# A nanobody against a cation tolerance protein, mutation by mutation

A histidine sits at the end of a helix on the periplasmic divalent cation tolerance protein from Burkholderiaceae, offering a binder both a flat ring and hydrogen bonds. Around it lie an alanine-rich helix, an acidic loop and strands bearing aromatic side chains.

Target sequence: MVVVLMLTTVPDAATAAALADGALGARLAACVSELGAIKSRYHWQGKVETADEIQLLFKTSAVRALELERFIVAHHPYDTPEILSWQATASDAYGQWVAGETQRLFHV

Starting nanobody: QVQLQESGGGLVQAGGSLRVSCAASGRLDEFYLVAWFRQAPGKEREFLAAMFWDDLTSYGDSVRGRFTISRDYAKNSVDLQLDGLRPEDTAVYYCAAREKRDSPHPPGTYYYWGQGTQVTVSS

Structure prediction before any mutation:
Amino acid sequence: MVVVLMLTTVPDAATAAALADGALGARLAACVSELGAIKSRYHWQGKVETADEIQLLFKTSAVRALELERFIVAHHPYDTPEILSWQATASDAYGQWVAGETQRLFHV
Amino acid sequence: QVQLQESGGGLVQAGGSLRVSCAASGRLDEFYLVAWFRQAPGKEREFLAAMFWDDLTSYGDSVRGRFTISRDYAKNSVDLQLDGLRPEDTAVYYCAAREKRDSPHPPGTYYYWGQGTQVTVSS
Repeated sequence: MVVVLMLTTVPDAATAAALADGALGARLAACVSELGAIKSRYHWQGKVETADEIQLLFKTSAVRALELERFIVAHHPYDTPEILSWQATASDAYGQWVAGETQRLFHV
Repeated sequence: QVQLQESGGGLVQAGGSLRVSCAASGRLDEFYLVAWFRQAPGKEREFLAAMFWDDLTSYGDSVRGRFTISRDYAKNSVDLQLDGLRPEDTAVYYCAAREKRDSPHPPGTYYYWGQGTQVTVSS
């Protein structure tokens, strides 16, 4: 089965918790793995800068991936956040679990 | 310049409750995110809870289920209800607010910080 992996990088624990809790609560992801603290080096305004960040990996279904991306953009502290996604082949049991946990919530 | 003020700290017995409040010189709902942290002596600052401009909330693992963040529009405050307090919750509690940044990888955290309110939990 196919699952979608989505990676983003956030500046602190408050943002990491908010994105994970929000994505899980809205069933936009089945699992969010906090991969841990990283040091990023990047080009910005003609210099190479350094930042301490936290990397998050979201695991979702193909049908929810676009909504997950939009949720991350809306709640990300950066105007141009790093959001990278790709499809992965999952075992049938895991893929079925991901599809089941990411079904849309229907509330009035 | 934005100034944040915490209130509601104090001494409470184990198992008790307190509500700490964060107010600002401007409207708190205009910030991208308002968050609560704490710092005990000899420990690093710990994230507790956050409230986004759209009332999305999140919690740190150590306090999930015990603490509740909420916005009070009438008081222009973001409050943290502290329930089931234990001596290990003794700390200075800080409110912080941040604006959105235009860098894809901004250096460090860009928060406006309050001065803190002491919460002491006796056994």

Every structure and outcome here was computed, not measured, with each mutation's effect inferred from a prediction of the complex. Numbering runs sequentially along each chain, without an antibody scheme, and mutations always belong to the binder.

## Design 1: Y32D/S58T

The binder carrying Y32D/S58T matched the starting nanobody in predicted binding and was set aside. In CDR1, Y32 had rested against target H75 and P77 and hydrogen-bonded to the backbone of H75 and H76, whereas aspartate hardly reached this loop. In CDR2, threonine traded serine's hydrogen bond to the target's A18 backbone for one to D21. New backbone bonds from binder W53 and K100 may have offset the losses.

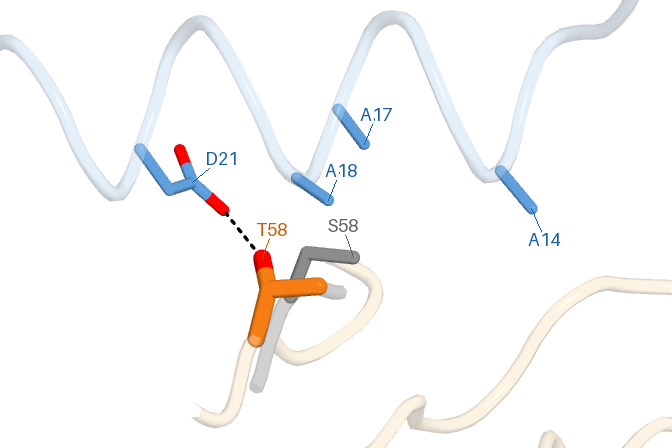
S58T beside target A14, A17, A18 and D21, with the old side chain gray, the new one orange and target residues blue. Here and below, any dashes link polar atoms that lie close in one sampled model; the text goes by what most predictions agree on, which may be fewer bonds.

## Design 2: Y32H

With Y32H, predicted binding went up, making this the best design so far. Histidine lay against target H75 and H76 and moved its hydrogen bond to the A74 backbone, while binder K100 gained one to target V73. A compact, polar ring may fit this helix end better than tyrosine.

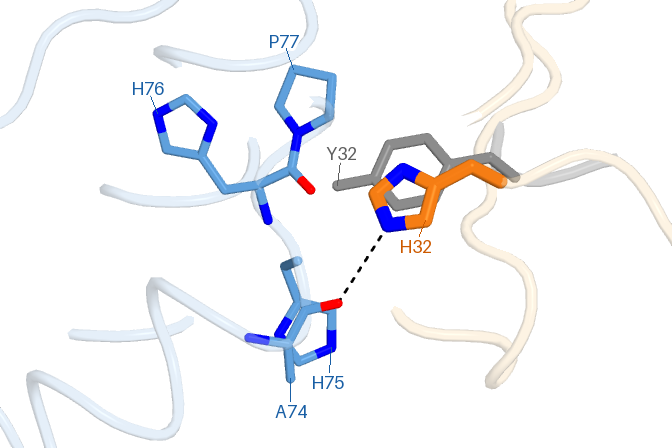
Y32H with target A74, H75, H76 and P77.

## Design 3: L56E/H105V

The predicted effect of L56E/H105V was much weaker binding. CDR2's L56 had nestled against target F71 and H75, and CDR3's H105 had touched target T9 and Y42 and hydrogen-bonded to E53. The variant could not be placed reliably. Either a charge on a greasy patch or the loss of a polar ring could have been responsible.

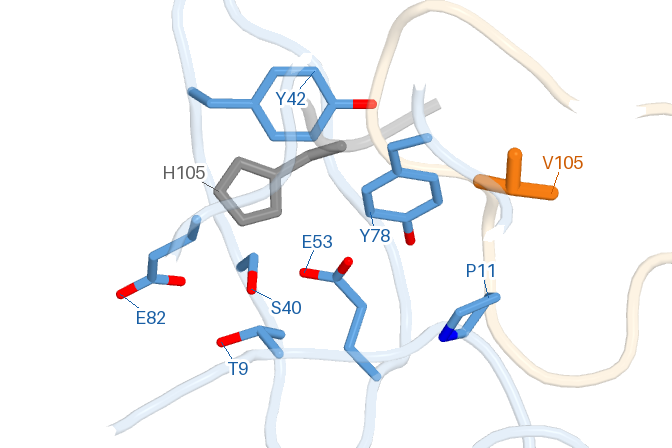
H105V, overlaid on the earlier pose, with target T9, Y42 and E53.

## Design 4: P106V/Y111V

The P106V/Y111V binder fell far short of the best design so far in predicted binding. In CDR3, P106 had leaned on target Y78, and Y111 had hydrogen-bonded to target D12. No convincing complex emerged. Valine offers neither proline's rigidity nor tyrosine's hydroxyl, and either loss may have mattered.

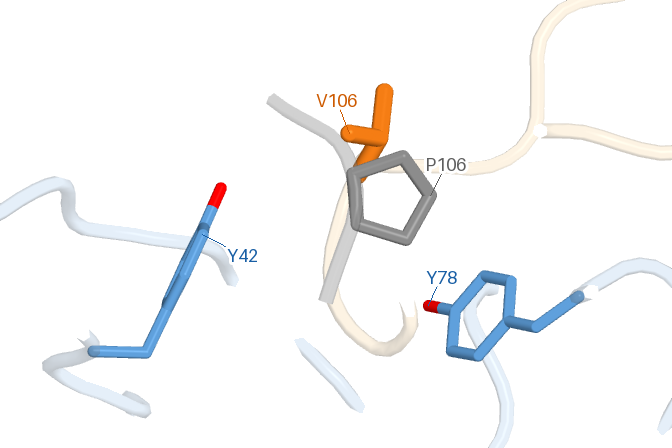
P106V with target Y42 and Y78.

## Design 5: L56D

With L56D alone, predicted binding dropped sharply. Leucine's contacts with target F71 and H75 gave way to an uncertain pose. This hydrophobic patch probably cannot compensate an acid for the water it sheds, which would also fit Design 3.

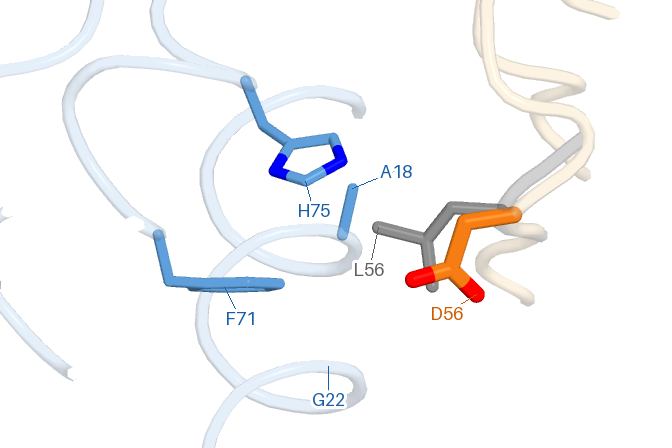
L56D, overlaid on the earlier pose, with target A18, G22, F71 and H75.

## Design 6: F52M/Y59I

The expected effect of F52M/Y59I was neither stronger nor weaker binding, so Design 2 stayed. In CDR2, methionine touched target A18 and H75 just as phenylalanine had, suggesting that a ring was optional. Y59 had only grazed target A17 and D21. I59 hydrogen-bonded to D21 through its backbone, which requires no particular side chain.

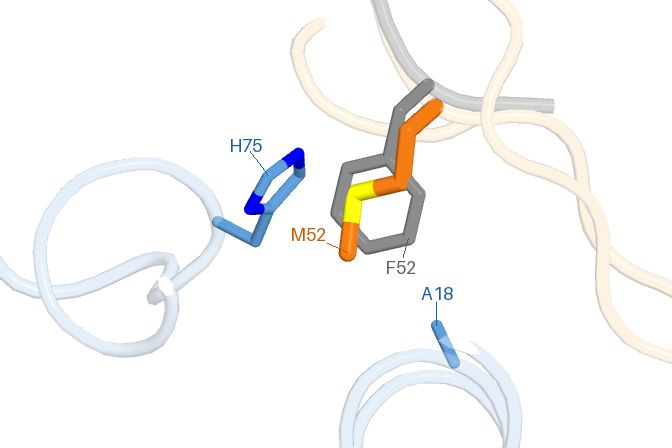
F52M with target A18 and H75.

## Design 7: F52Y/K100R

The F52Y/K100R binder was predicted to bind about as well as the best design so far and was not kept. Tyrosine retained the contacts with target A18 and H75 and added a hydrogen bond to H75's backbone. In CDR3, arginine gained a salt bridge to target D79 and a bond to the H76 backbone, but lost lysine's contact with Y78. Exposed polar bonds compete with water, perhaps explaining the lack of benefit.

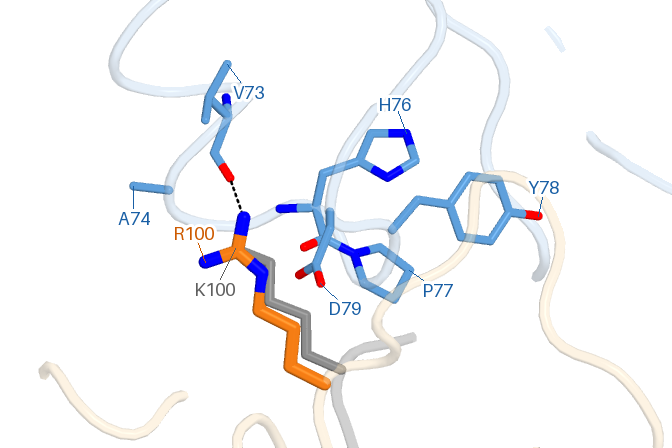
K100R with target V73, H76, P77, Y78 and D79.

## Design 8: S103F/P104K

With S103F/P104K, predicted binding rose greatly, and this became the best design so far. Both original CDR3 residues had touched target W44. Phenylalanine kept that contact and reached T80, while lysine lay along target Y42 and Y78 and formed a salt bridge with E53. Lysine seems well suited here, with a hydrocarbon stem for the rings and a charged tip for the acid, though the mutations' separate shares were unknown.

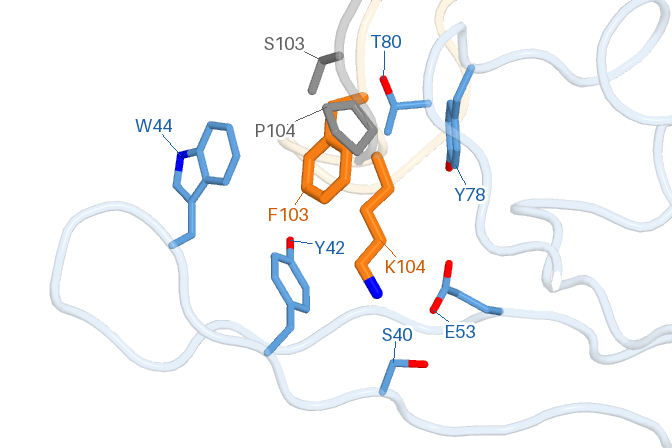
S103F/P104K near target Y42, W44, E53, Y78 and T80, with the old binder overlaid on the new pose.

## Design 9: S58N

The predicted effect of S58N was far weaker binding. Serine had touched target A18 and D21, but asparagine kept only A18. Binder L56 also lost contact with target G22, and binder H32 switched backbone partners. The larger side chain may have crowded the helix and nudged its neighbors.

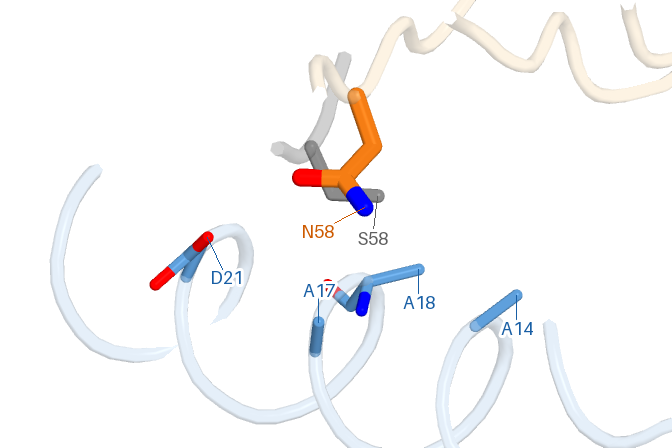
S58N with target A14, A17, A18 and D21.

## Design 10: R98K/D102T

The R98K/D102T binder trailed the best design so far by a wide margin in predicted binding. In CDR3, R98 had salt-bridged target D12, hydrogen-bonded to T15 and touched P77. D102 had paired its backbone with target D79 and T80, despite sharing D79's charge. The variant had no dependable pose. Lysine may lack arginine's reach, or threonine may have disturbed the loop.

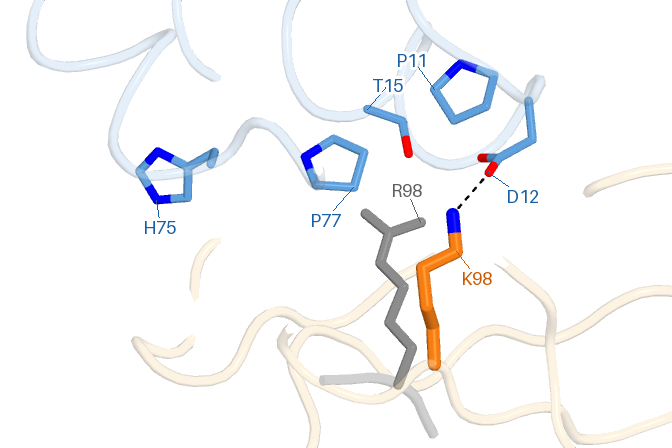
R98K with target D12, T15 and P77.

## Design 11: F52L/K104P

With F52L/K104P, predicted binding fell steeply. Leucine preserved phenylalanine's contacts with target A18 and H75. Proline returned to target W44, giving up lysine's salt bridge to E53 and its contacts with Y42 and Y78. That made position 104 the likelier cause.

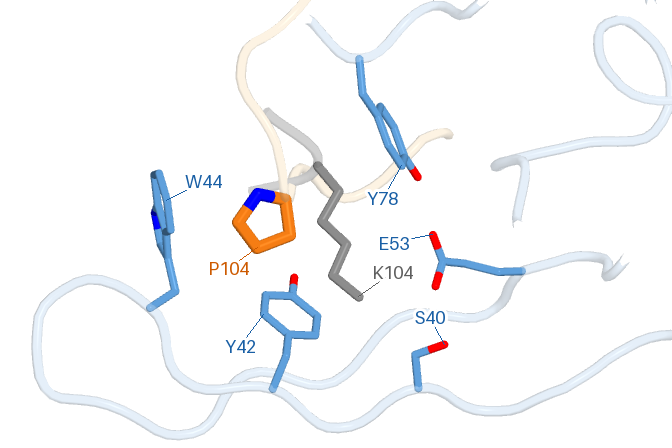
K104P with target Y42, W44, E53 and Y78.

## Design 12: D102K/K104P

The expected effect of D102K/K104P was weaker binding. Lysine at 102 removed the like-charge pairing with target D79, but scarcely touched it and lost the backbone bonds to D79 and T80. Proline again swapped target Y42, Y78 and E53 for W44. Any benefit from the charge reversal apparently failed to cover these losses.

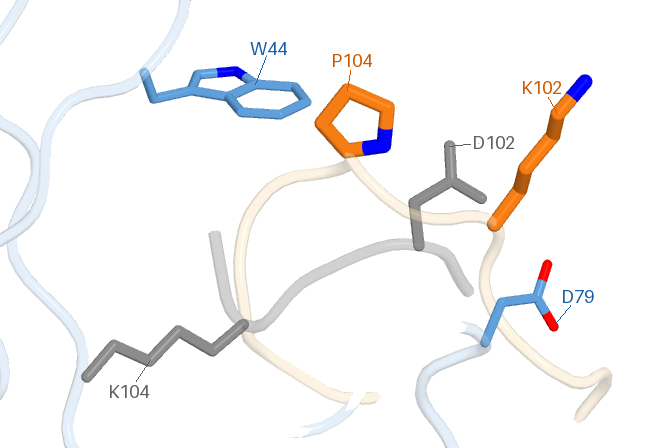
D102K/K104P near target W44 and D79, with the old binder overlaid on the new pose.

## Design 13: S58L/K100N

The S58L/K100N binder was predicted to bind far less well than the best design so far. S58 had sat against target A18 and D21, while K100 had bonded to the target's V73 backbone and stretched along P77, Y78 and D79. The model found no trustworthy arrangement. Crowding at 58 would echo Design 9, although shortening residue 100 may also have hurt.

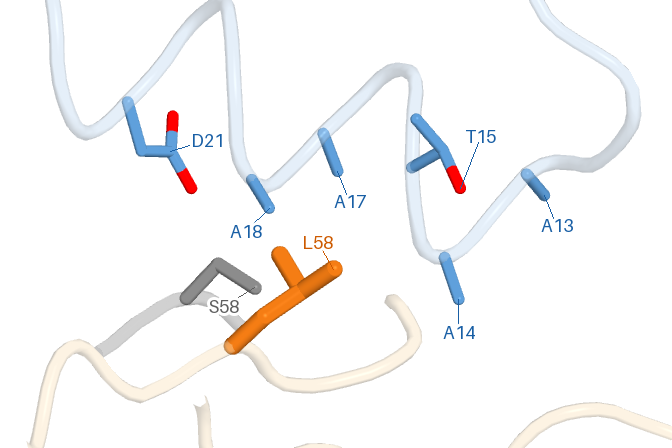
S58L with target A14, A17, A18 and D21.

## Design 14: R101A/K104P

With R101A/K104P, predicted binding went down a long way. Alanine kept arginine's backbone bonds to target P77 and D79, while proline once more abandoned E53 and the tyrosines for W44. Every design that restored this proline fared worse, pointing to lysine's value, although that reversal never came alone.

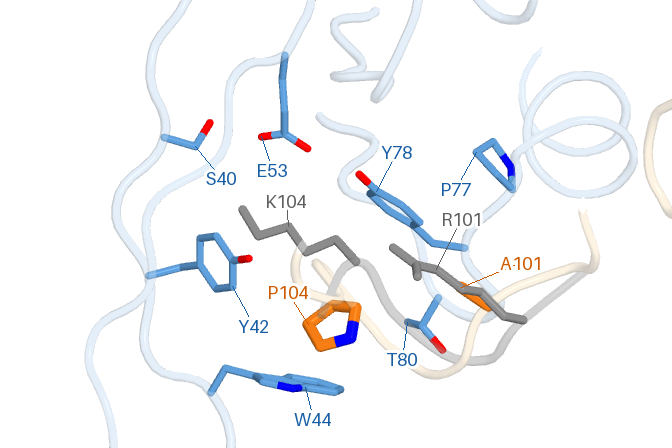
R101A/K104P with target Y42, W44, E53, P77 and Y78.

## Design 15: R98W/H105M

The computed effect of R98W/H105M was much weaker binding. Tryptophan hydrogen-bonded to target D12 and touched A14, but lost arginine's salt bridge and its contacts with T15 and P77. Methionine stayed against target W44 but lost histidine's contact with E49. As in Design 10, replacing R98 was a plausible but unproven cause.

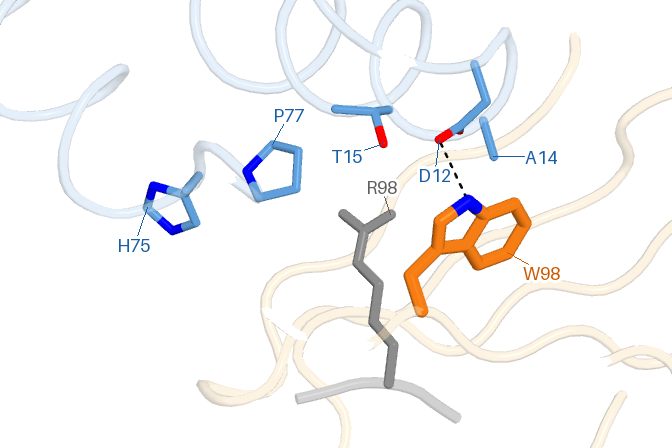
R98W with target D12, A14, T15 and P77.

## Design 16: F52L/S58G

The F52L/S58G binder outperformed the best design so far in predicted binding and replaced it. Leucine held the contacts with target A18 and H75, while glycine only skimmed the helix that serine had touched. Binder L33 now reached target A14, and binder H32 reached target P77. Less bulk may have let the surfaces settle together, though neither mutation was tested alone.

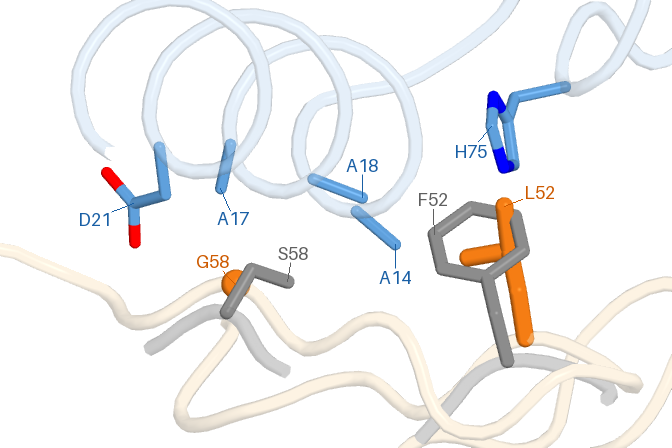
F52L/S58G with target A14, A17, A18, D21 and H75.

## Design 17: H105Y

With H105Y, predicted binding stayed flat, and the mutation was not kept. Histidine had hydrogen-bonded to target W44 and touched E49. Tyrosine instead lay against target Y42 and bonded to it through the binder's backbone, apparently an even trade.

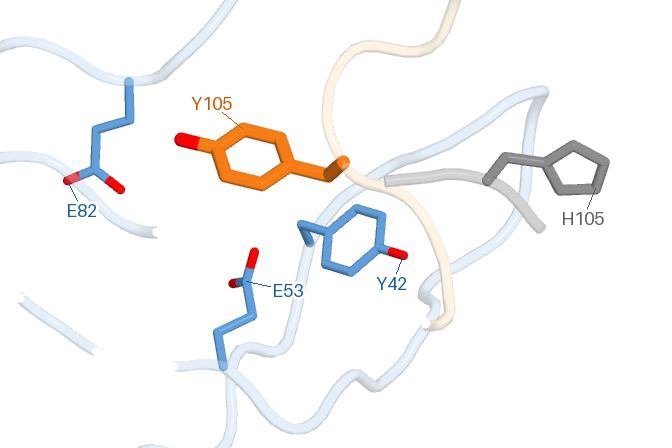
H105Y near target Y42, E53 and E82, with the old binder overlaid on the new pose.

## What this target wants

Design 16 was the best overall, carrying Y32H/F52L/S58G/S103F/P104K. Its modelled interface was confident, and its predicted binding was far stronger than the starting nanobody's.

Final sequence: QVQLQESGGGLVQAGGSLRVSCAASGRLDEFHLVAWFRQAPGKEREFLAAMLWDDLTGYGDSVRGRFTISRDYAKNSVDLQLDGLRPEDTAVYYCAAREKRDFKHPPGTYYYWGQGTQVTVSS

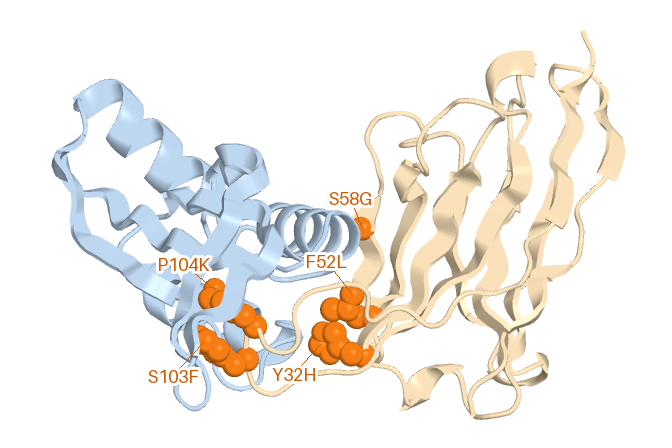
The final complex, with the target pale blue, the binder pale orange and the changed side chains as orange spheres.

Around target H75, the predictions favored histidine at binder position 32 and hydrophobic leucine at 56, while 52 accepted aromatic or aliphatic side chains. Against the helix bearing target A18 and D21, they favored a small residue at 58.

In CDR3, they favored phenylalanine at 103 against target W44, together with lysine at 104 reaching past the target's tyrosines to E53 and E82. Histidine or tyrosine served at 105. The best design also retained R98 and Y111 at target D12, and backbone pairing from 101 and 102 to the target's P77–D79 loop.

The predictions argued against an acid at 56, asparagine or similar bulk at 58 and, on evidence from paired mutations only, replacing R98 or restoring proline at 104.